# Reading a minibinder interface on an SMI1/KNR4 family protein

A histidine in a loop of the target, an SMI1/KNR4 family protein from Actinomycetes, meets side chains from two helices of a 64-residue minibinder. The site also offers a hydrophobic patch, a neighbouring loop bearing a glutamate, and an acidic helix.

Target sequence: MLTDLERVLPRLREHRIAGGRGIDWVSIESDLGTRLPSDFIELAEAYPRFSLDDFLSVHIPEPGGERFFTAGVRETLDELSDLRDSGMSHEHVPYPEPGGLFPWGDSAEGDTFYWRTTGGHPDAWTILVSGHNDDWCAYQGTVTEYLAGLLAGTVSPDGLPPDFPREAPTLDFD

Starting binder: SLTRRELYLASVAFAEEALEAAGEKADDPKVKKQIIDDAVEEFGAKYGASRFEKHKVKIRLRRR

The two are predicted to dock like this:
Amino acid sequence: MLTDLERVLPRLREHRIAGGRGIDWVSIESDLGTRLPSDFIELAEAYPRFSLDDFLSVHIPEPGGERFFTAGVRETLDELSDLRDSGMSHEHVPYPEPGGLFPWGDSAEGDTFYWRTTGGHPDAWTILVSGHNDDWCAYQGTVTEYLAGLLAGTVSPDGLPPDFPREAPTLDFD
Amino acid sequence: SLTRRELYLASVAFAEEALEAAGEKADDPKVKKQIIDDAVEEFGAKYGASRFEKHKVKIRLRRR
């Protein structure tokens, strides 16, 4: 699942952690009430939290930091609930409401990256990006497909700044 | 002219300067929130910021 992403971002592969990172997925799943998509789990077991171009940050849990991760998810869900209550969420609702949005990333410029939690299986979840300029853009694929497509230029960067991604994207681990 | 994203970052910087100028007064969460809200509204008025755009700036600043 990571092959396409690692192909378009070979500097990421240089930091790949062999043998897994030992994240307590049982604790995360119990706290949040759902398993996460298998491609994201594979990504999280191979790499620590990282950002692209000092812009797009992927919210990967750290081993021993599972509560920090789940607290961050809840904080973003609360913000989405505030948007919904103020009539600014374009009818999108926070997870765990049916079809609700579940966050996985953000940007330095006010964008929030979500899964749409459609269906009963997390591997069927798709992407929705709430752009800072109120552009809500959907992508029918997984996180790793979305990231690979953005970097390869095969996924439209609708709602994102025109200078992202750079031709030689920078990679930063927290 | 600045893009909407450059204006977002400028709005954050403007509010950060207002917080810094307040010094220890901003340690009170209620005062901090008011300084942020006032700064974001003042700067956003200069370029016709939407409610959504101002909300994005406010939540970024309150998380700190």

The structures and binding changes described here are predictions of a computational model, not observations. Each trial makes one or more replacements in the best binder so far, called the reference, and only an improvement is carried forward.

## The hydrophobic patch and the loops

Trial 1 makes F52R in binder helix 3, where Phe52 rests against the target's Leu83, Met88, His132, Asp134 and Trp136. The replacement is predicted to be strongly damaging. No reliable binding arrangement emerges, perhaps because a charged group suits this largely nonpolar patch poorly.

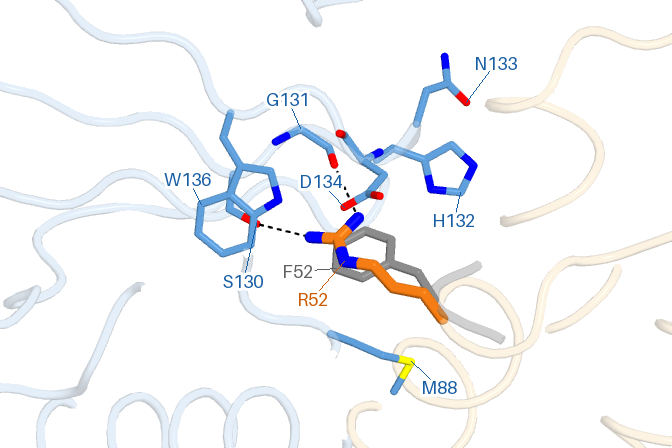
F52R, with the old side chain in gray, the new one in orange and target residues, including Met88, His132 and Trp136, in blue. Each close-up shows one of several predicted models, with close polar atoms joined by dashes; some don't hold up in repeat predictions, and the text doesn't count them.

Trial 2 makes R5Y in helix 1. On the target, the binder's Arg5 forms salt bridges with Glu109 and Asp111, touches His132 and Pro161, and hydrogen-bonds to the Gly159 backbone. Tyrosine is predicted to destabilize the complex greatly. Its contacts are uncertain, but losing the charge pairs is a plausible cost when the helix is otherwise unchanged.

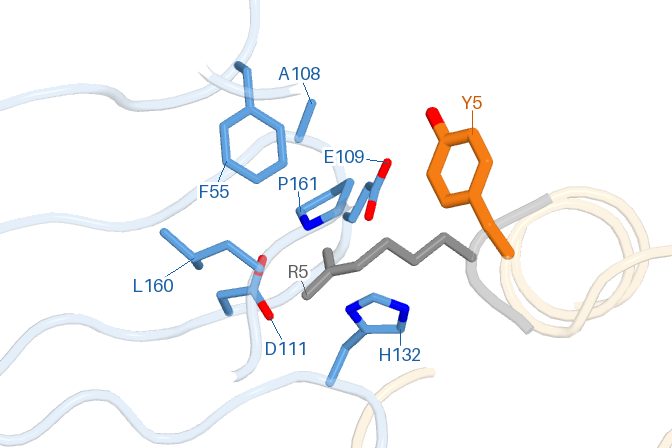
R5Y beside the target's Glu109, Asp111, His132 and Pro161.

Trial 3 exchanges the same salt-bridging arginine through R5H. This is predicted to be damaging, though less so than tyrosine. The binder cannot be placed with confidence, and a short, mostly neutral histidine probably cannot reproduce arginine's interactions.

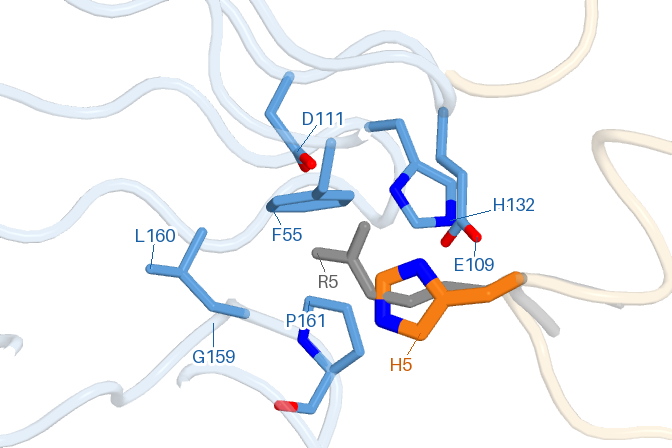
R5H with the target's Glu109, Asp111, Gly159 and Pro161.

Trial 4 pairs R5Y with L9G, removing both that arginine and a leucine that only grazes the target's Ala108 and Glu109. The pair is predicted to be tolerated, with no clear gain, so the reference stands. Binder Tyr5 lies against the target's Leu160, Pro161 and Pro162, while Gly9 just brushes its Glu109. Comparison with trial 2 suggests that glycine gives the ring room or flexibility to find packing that offsets the lost salt bridges.

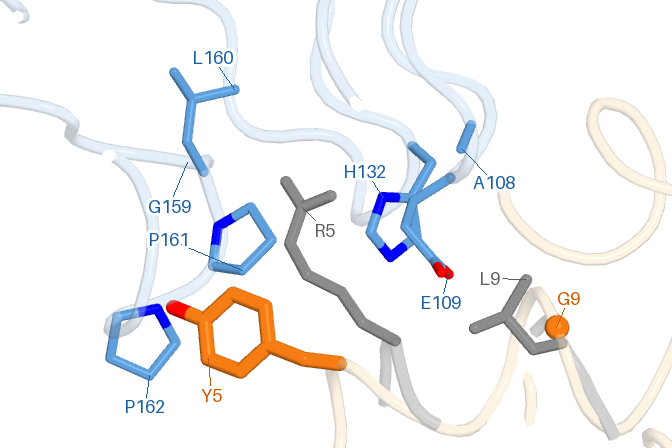
R5Y and L9G near the target's Glu109, Leu160, Pro161 and Pro162.

Trial 5 combines R5Y with F52S, altering the arginine at the loops and the phenylalanine on the patch. The combination is predicted to be severely damaging. No dependable pose results, and either loss could be responsible.

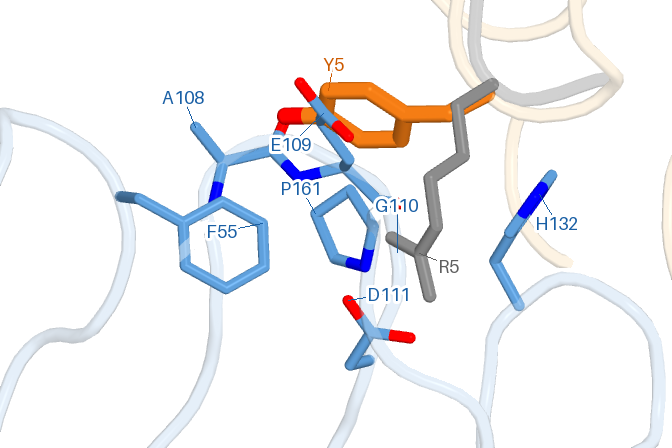
R5Y, laid onto the earlier design's pose, with the target's Glu109, Asp111 and His132.

## The acidic helix and other polar contacts

Trial 6 makes R63L near the end of helix 3, where Arg63 forms salt bridges with the target's Glu75 and Glu79. Leucine is predicted to destabilize the complex sharply. Its position is unresolved, but a hydrocarbon side chain cannot pair with carboxylates, which likely explains the cost.

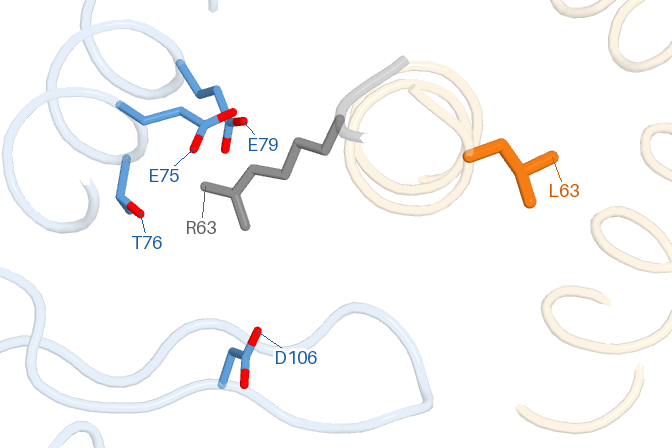
R63L, laid onto the earlier design's pose, near the target's Glu75 and Glu79.

Trial 7 joins R5F, at the salt-bridging arginine, with K56E. Binder Lys56 hydrogen-bonds to the target's Thr112 and Gly110 backbone. Together they are predicted to be highly damaging. The model settles on no clear arrangement. Removing positive charges and adding a negative one probably suits this acidic surface badly, though the two effects cannot be separated.

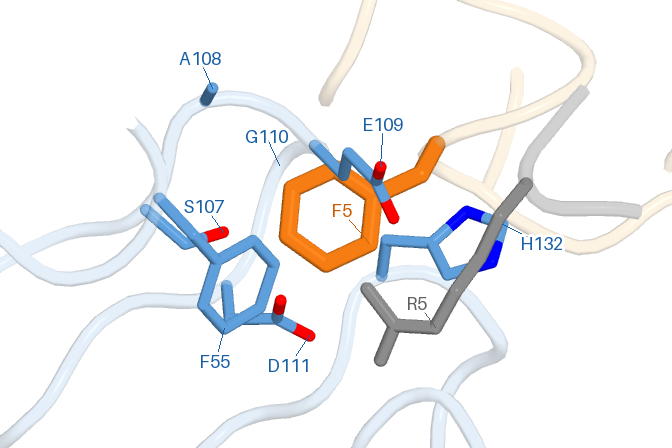
R5F, laid onto the earlier design's pose, with the target's Glu109, Gly110 and Asp111.

Trial 8 makes R4E and R51V. Binder Arg4 touches the target's Asn133, while Arg51 contacts its Met88 and hydrogen-bonds to its Ser86 backbone. A large destabilization is predicted. New contacts cannot be assigned, and either the lost reach of the arginines or the more negative charge may contribute.

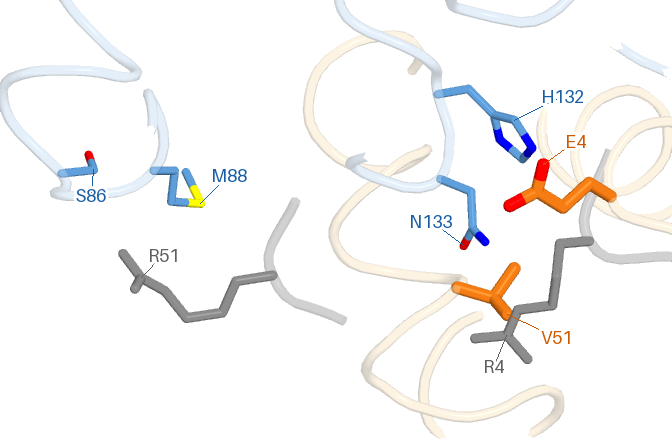
R4E and R51V, laid onto the earlier design's pose, with the target's Ser86, Met88 and Asn133.

## The patch around Met88 and Trp136 of the target

Trial 9, F52G, removes the binder's ring from the hydrophobic patch altogether. It is predicted to be damaging, although less than arginine here. The pose is uncertain; glycine presumably leaves the patch uncovered and may loosen the helix.

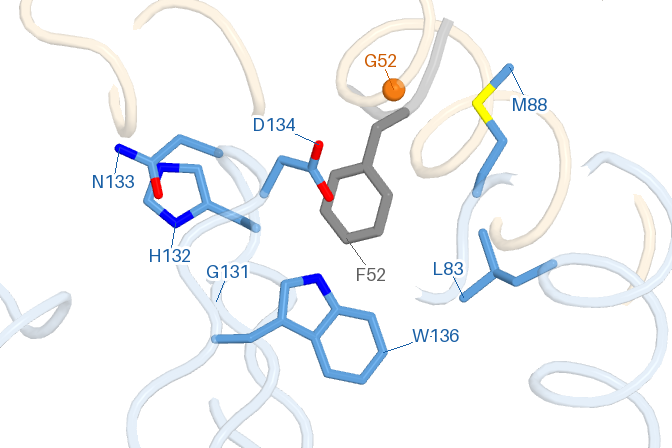
F52G with the target's Leu83, Met88, His132 and Trp136.

Trial 10 replaces that same ring through F52K. Lysine is predicted to destabilize the complex severely. No trustworthy placement is found. Both positive residues fare worse than glycine, suggesting that a charge here adds a penalty beyond the lost packing.

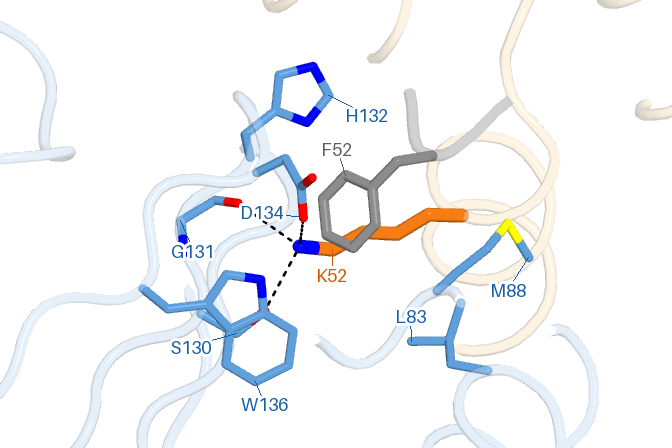
F52K among the target's Leu83, Met88, Asp134 and Trp136.

Trial 11 combines F52P, on the patch, with R60K, at an arginine that hydrogen-bonds to the target's Ala108 backbone. The pair is predicted to be very damaging. The contacts are unresolved. Proline tends to break helices and is the natural suspect, but the lysine's effect is not isolated.

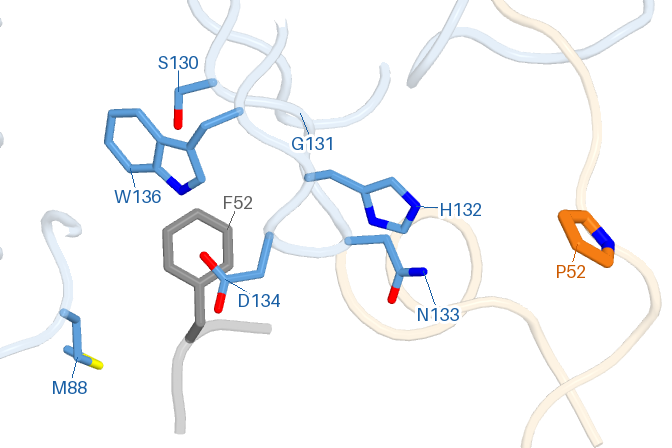
F52P, laid onto the earlier design's pose, with the target's Met88, His132 and Trp136.

## The middle of binder helix 3

Trial 12 makes H55Y and K58L. Binder His55 leans on the target's Leu83 and Met88, whereas Lys58 has no persistent partner. The pair is predicted to stabilize the complex greatly and enters the reference.

Binder Tyr55 keeps those contacts and adds hydrogen bonds to the target's Asp82 and Glu79 backbone. Binder Lys56 also gains contact with the target's His132 and a hydrogen bond to its Ser130 backbone. Since Leu58 makes no steady contact, tyrosine's larger ring and hydroxyl are the likelier cause, although leucine may help by favoring the helix.

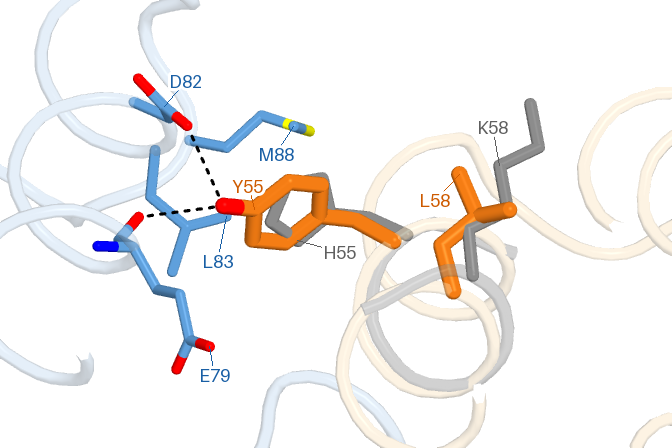
H55Y and K58L with the target's Glu79, Asp82, Leu83 and Met88.

Trial 13 makes K54V, at a binder lysine with no lasting target contact. Valine is predicted to be strongly damaging. No reliable pose remains, and contacts do not explain the result. Valine's poor fit to helices or the lost positive charge might matter.

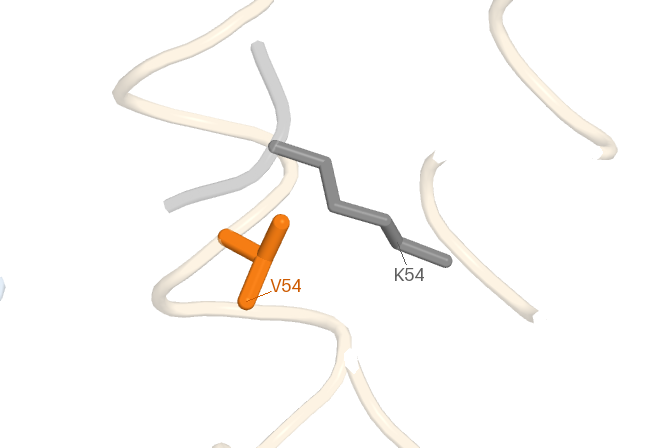
K54V, with no target residue close enough to be drawn.

Trial 14 makes I59N, where binder Ile59 lies against the target's Glu79. The replacement is predicted to be advantageous and joins H55Y and K58L in the reference.

Asn59 hydrogen-bonds to the target's Thr112, and the binder shifts. Its Arg4 gains a hydrogen bond to the target's Asn133 backbone, its Tyr8 reaches target Ala108, and its Arg51 settles against target Ser86. Meanwhile, its Arg5 releases the target's Asp111, Gly159 and Pro161. A small amide probably suits these polar surroundings better than isoleucine, though the benefit may be spread across the shifted interface.

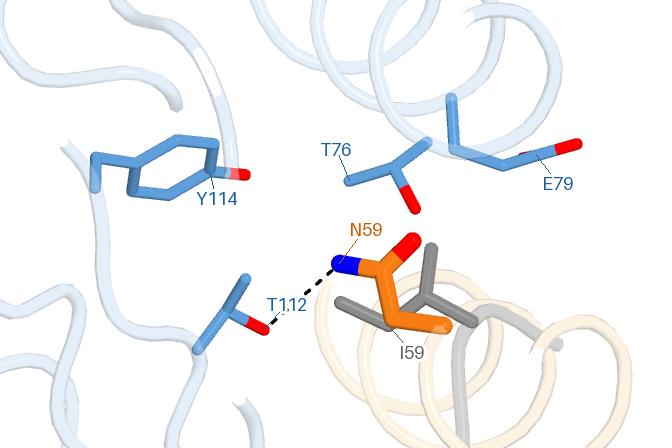
I59N, with the old binder laid onto the new pose, near the target's Glu79, Thr112 and Tyr114.

## The flanks of the contact helices

Trial 15 makes R51E and E53S. Binder Arg51 now forms salt bridges with the target's Glu79 and Asp82 and touches its Leu83 and Ser86, while binder Glu53 has no steady contact. The pair is predicted to destabilize the complex strongly.

The binder shifts, with Glu51 only skimming the target's Met88 and Ser53 its His132 and Asn133. Binder Phe52, Tyr55 and Lys56 gain contacts, but Arg4 and Tyr8 lose hydrogen bonds to the target backbone, and Tyr55 leaves target Glu79. Charge reversal beside the acidic helix is a likely contributor.

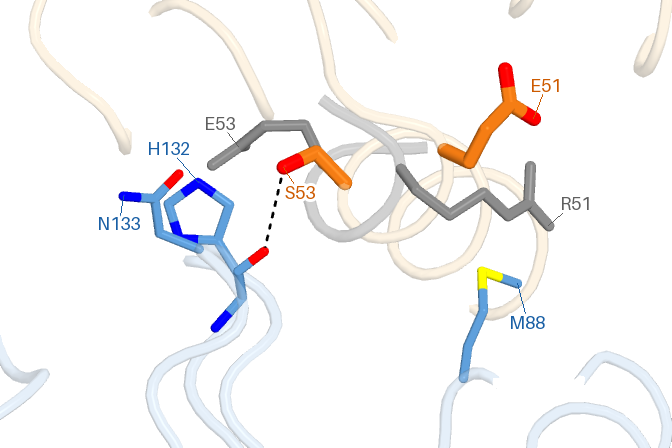
R51E and E53S, with the old binder laid onto the new pose, near the target's Met88, His132 and Asn133.

Trial 16 couples S11I in helix 1 with E53S; neither original residue touches the target consistently. This is predicted to be severely damaging. The binder's placement becomes uncertain, and contacts offer no explanation. An effect on its own fold is possible.

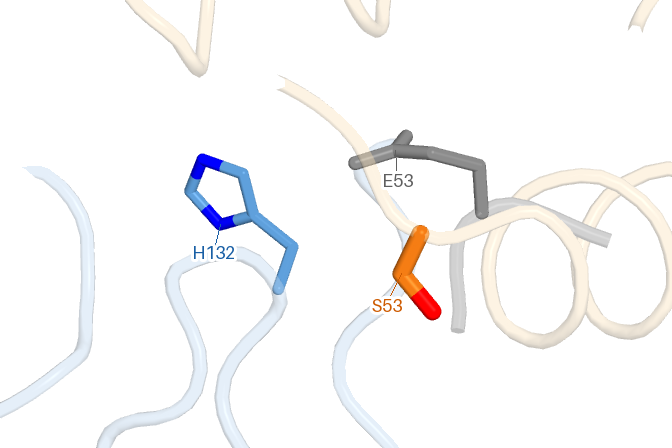
E53S near the target's His132.

Trial 17 combines E53S, at that non-contacting glutamate, with N59I, at the asparagine bonded to the target's Thr112. The complex is predicted to be greatly destabilized. No clear pose emerges. Undoing trial 14 probably costs something, and E53S is suspect because every variant containing it fares badly, although it is never tested alone.

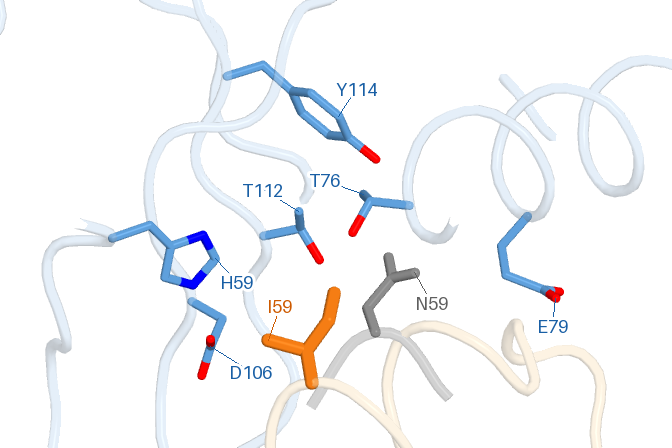
N59I, laid onto the earlier design's pose, with the target's Glu79, Thr112 and Tyr114.

## The whole interface

The best design comes from trial 14 and carries H55Y, K58L and I59N. It is predicted to form a far more stable complex than the starting binder, and its interface is modelled with confidence.

Final binder: SLTRRELYLASVAFAEEALEAAGEKADDPKVKKQIIDDAVEEFGAKYGASRFEKYKVLNRLRRR

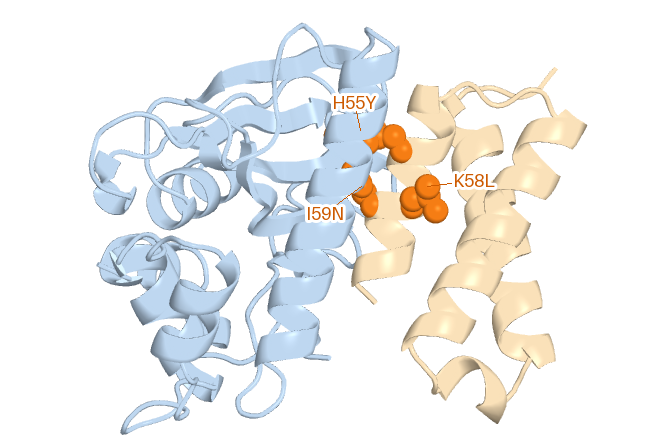
The final complex, with the target in pale blue, the binder in pale orange and side chains that differ from the start as orange spheres.

The predictions favor an aromatic centre on binder helix 3. Phe52 sits against the target's Leu83, His132 and Asp134. Tyr55, in the final pose, lies along the target's Glu79, Leu80 and Leu83 and hydrogen-bonds to its Tyr114 and Ser130. Nearby, a small polar residue at binder position 59 reaches target Thr112, and Leu58 now touches target Glu79, though its own contribution is unknown.

Around this centre, the predictions favor long, positive side chains. Binder Arg51 and Arg62 pair with the acidic helix, Arg60 with target Asp106, and Arg5 with target Glu109. Binder Arg4 and Lys56, along with Tyr8, hydrogen-bond to target loop backbones, while Arg63 now bonds to the target's His59. Among these, only Arg5 and Arg63 are tested singly, both in the starting design.

The predictions argue against charge or loss of the ring at position 52, against acids in place of the contacting basic residues, and against assuming that a position without target contacts, such as Lys54, is free to change.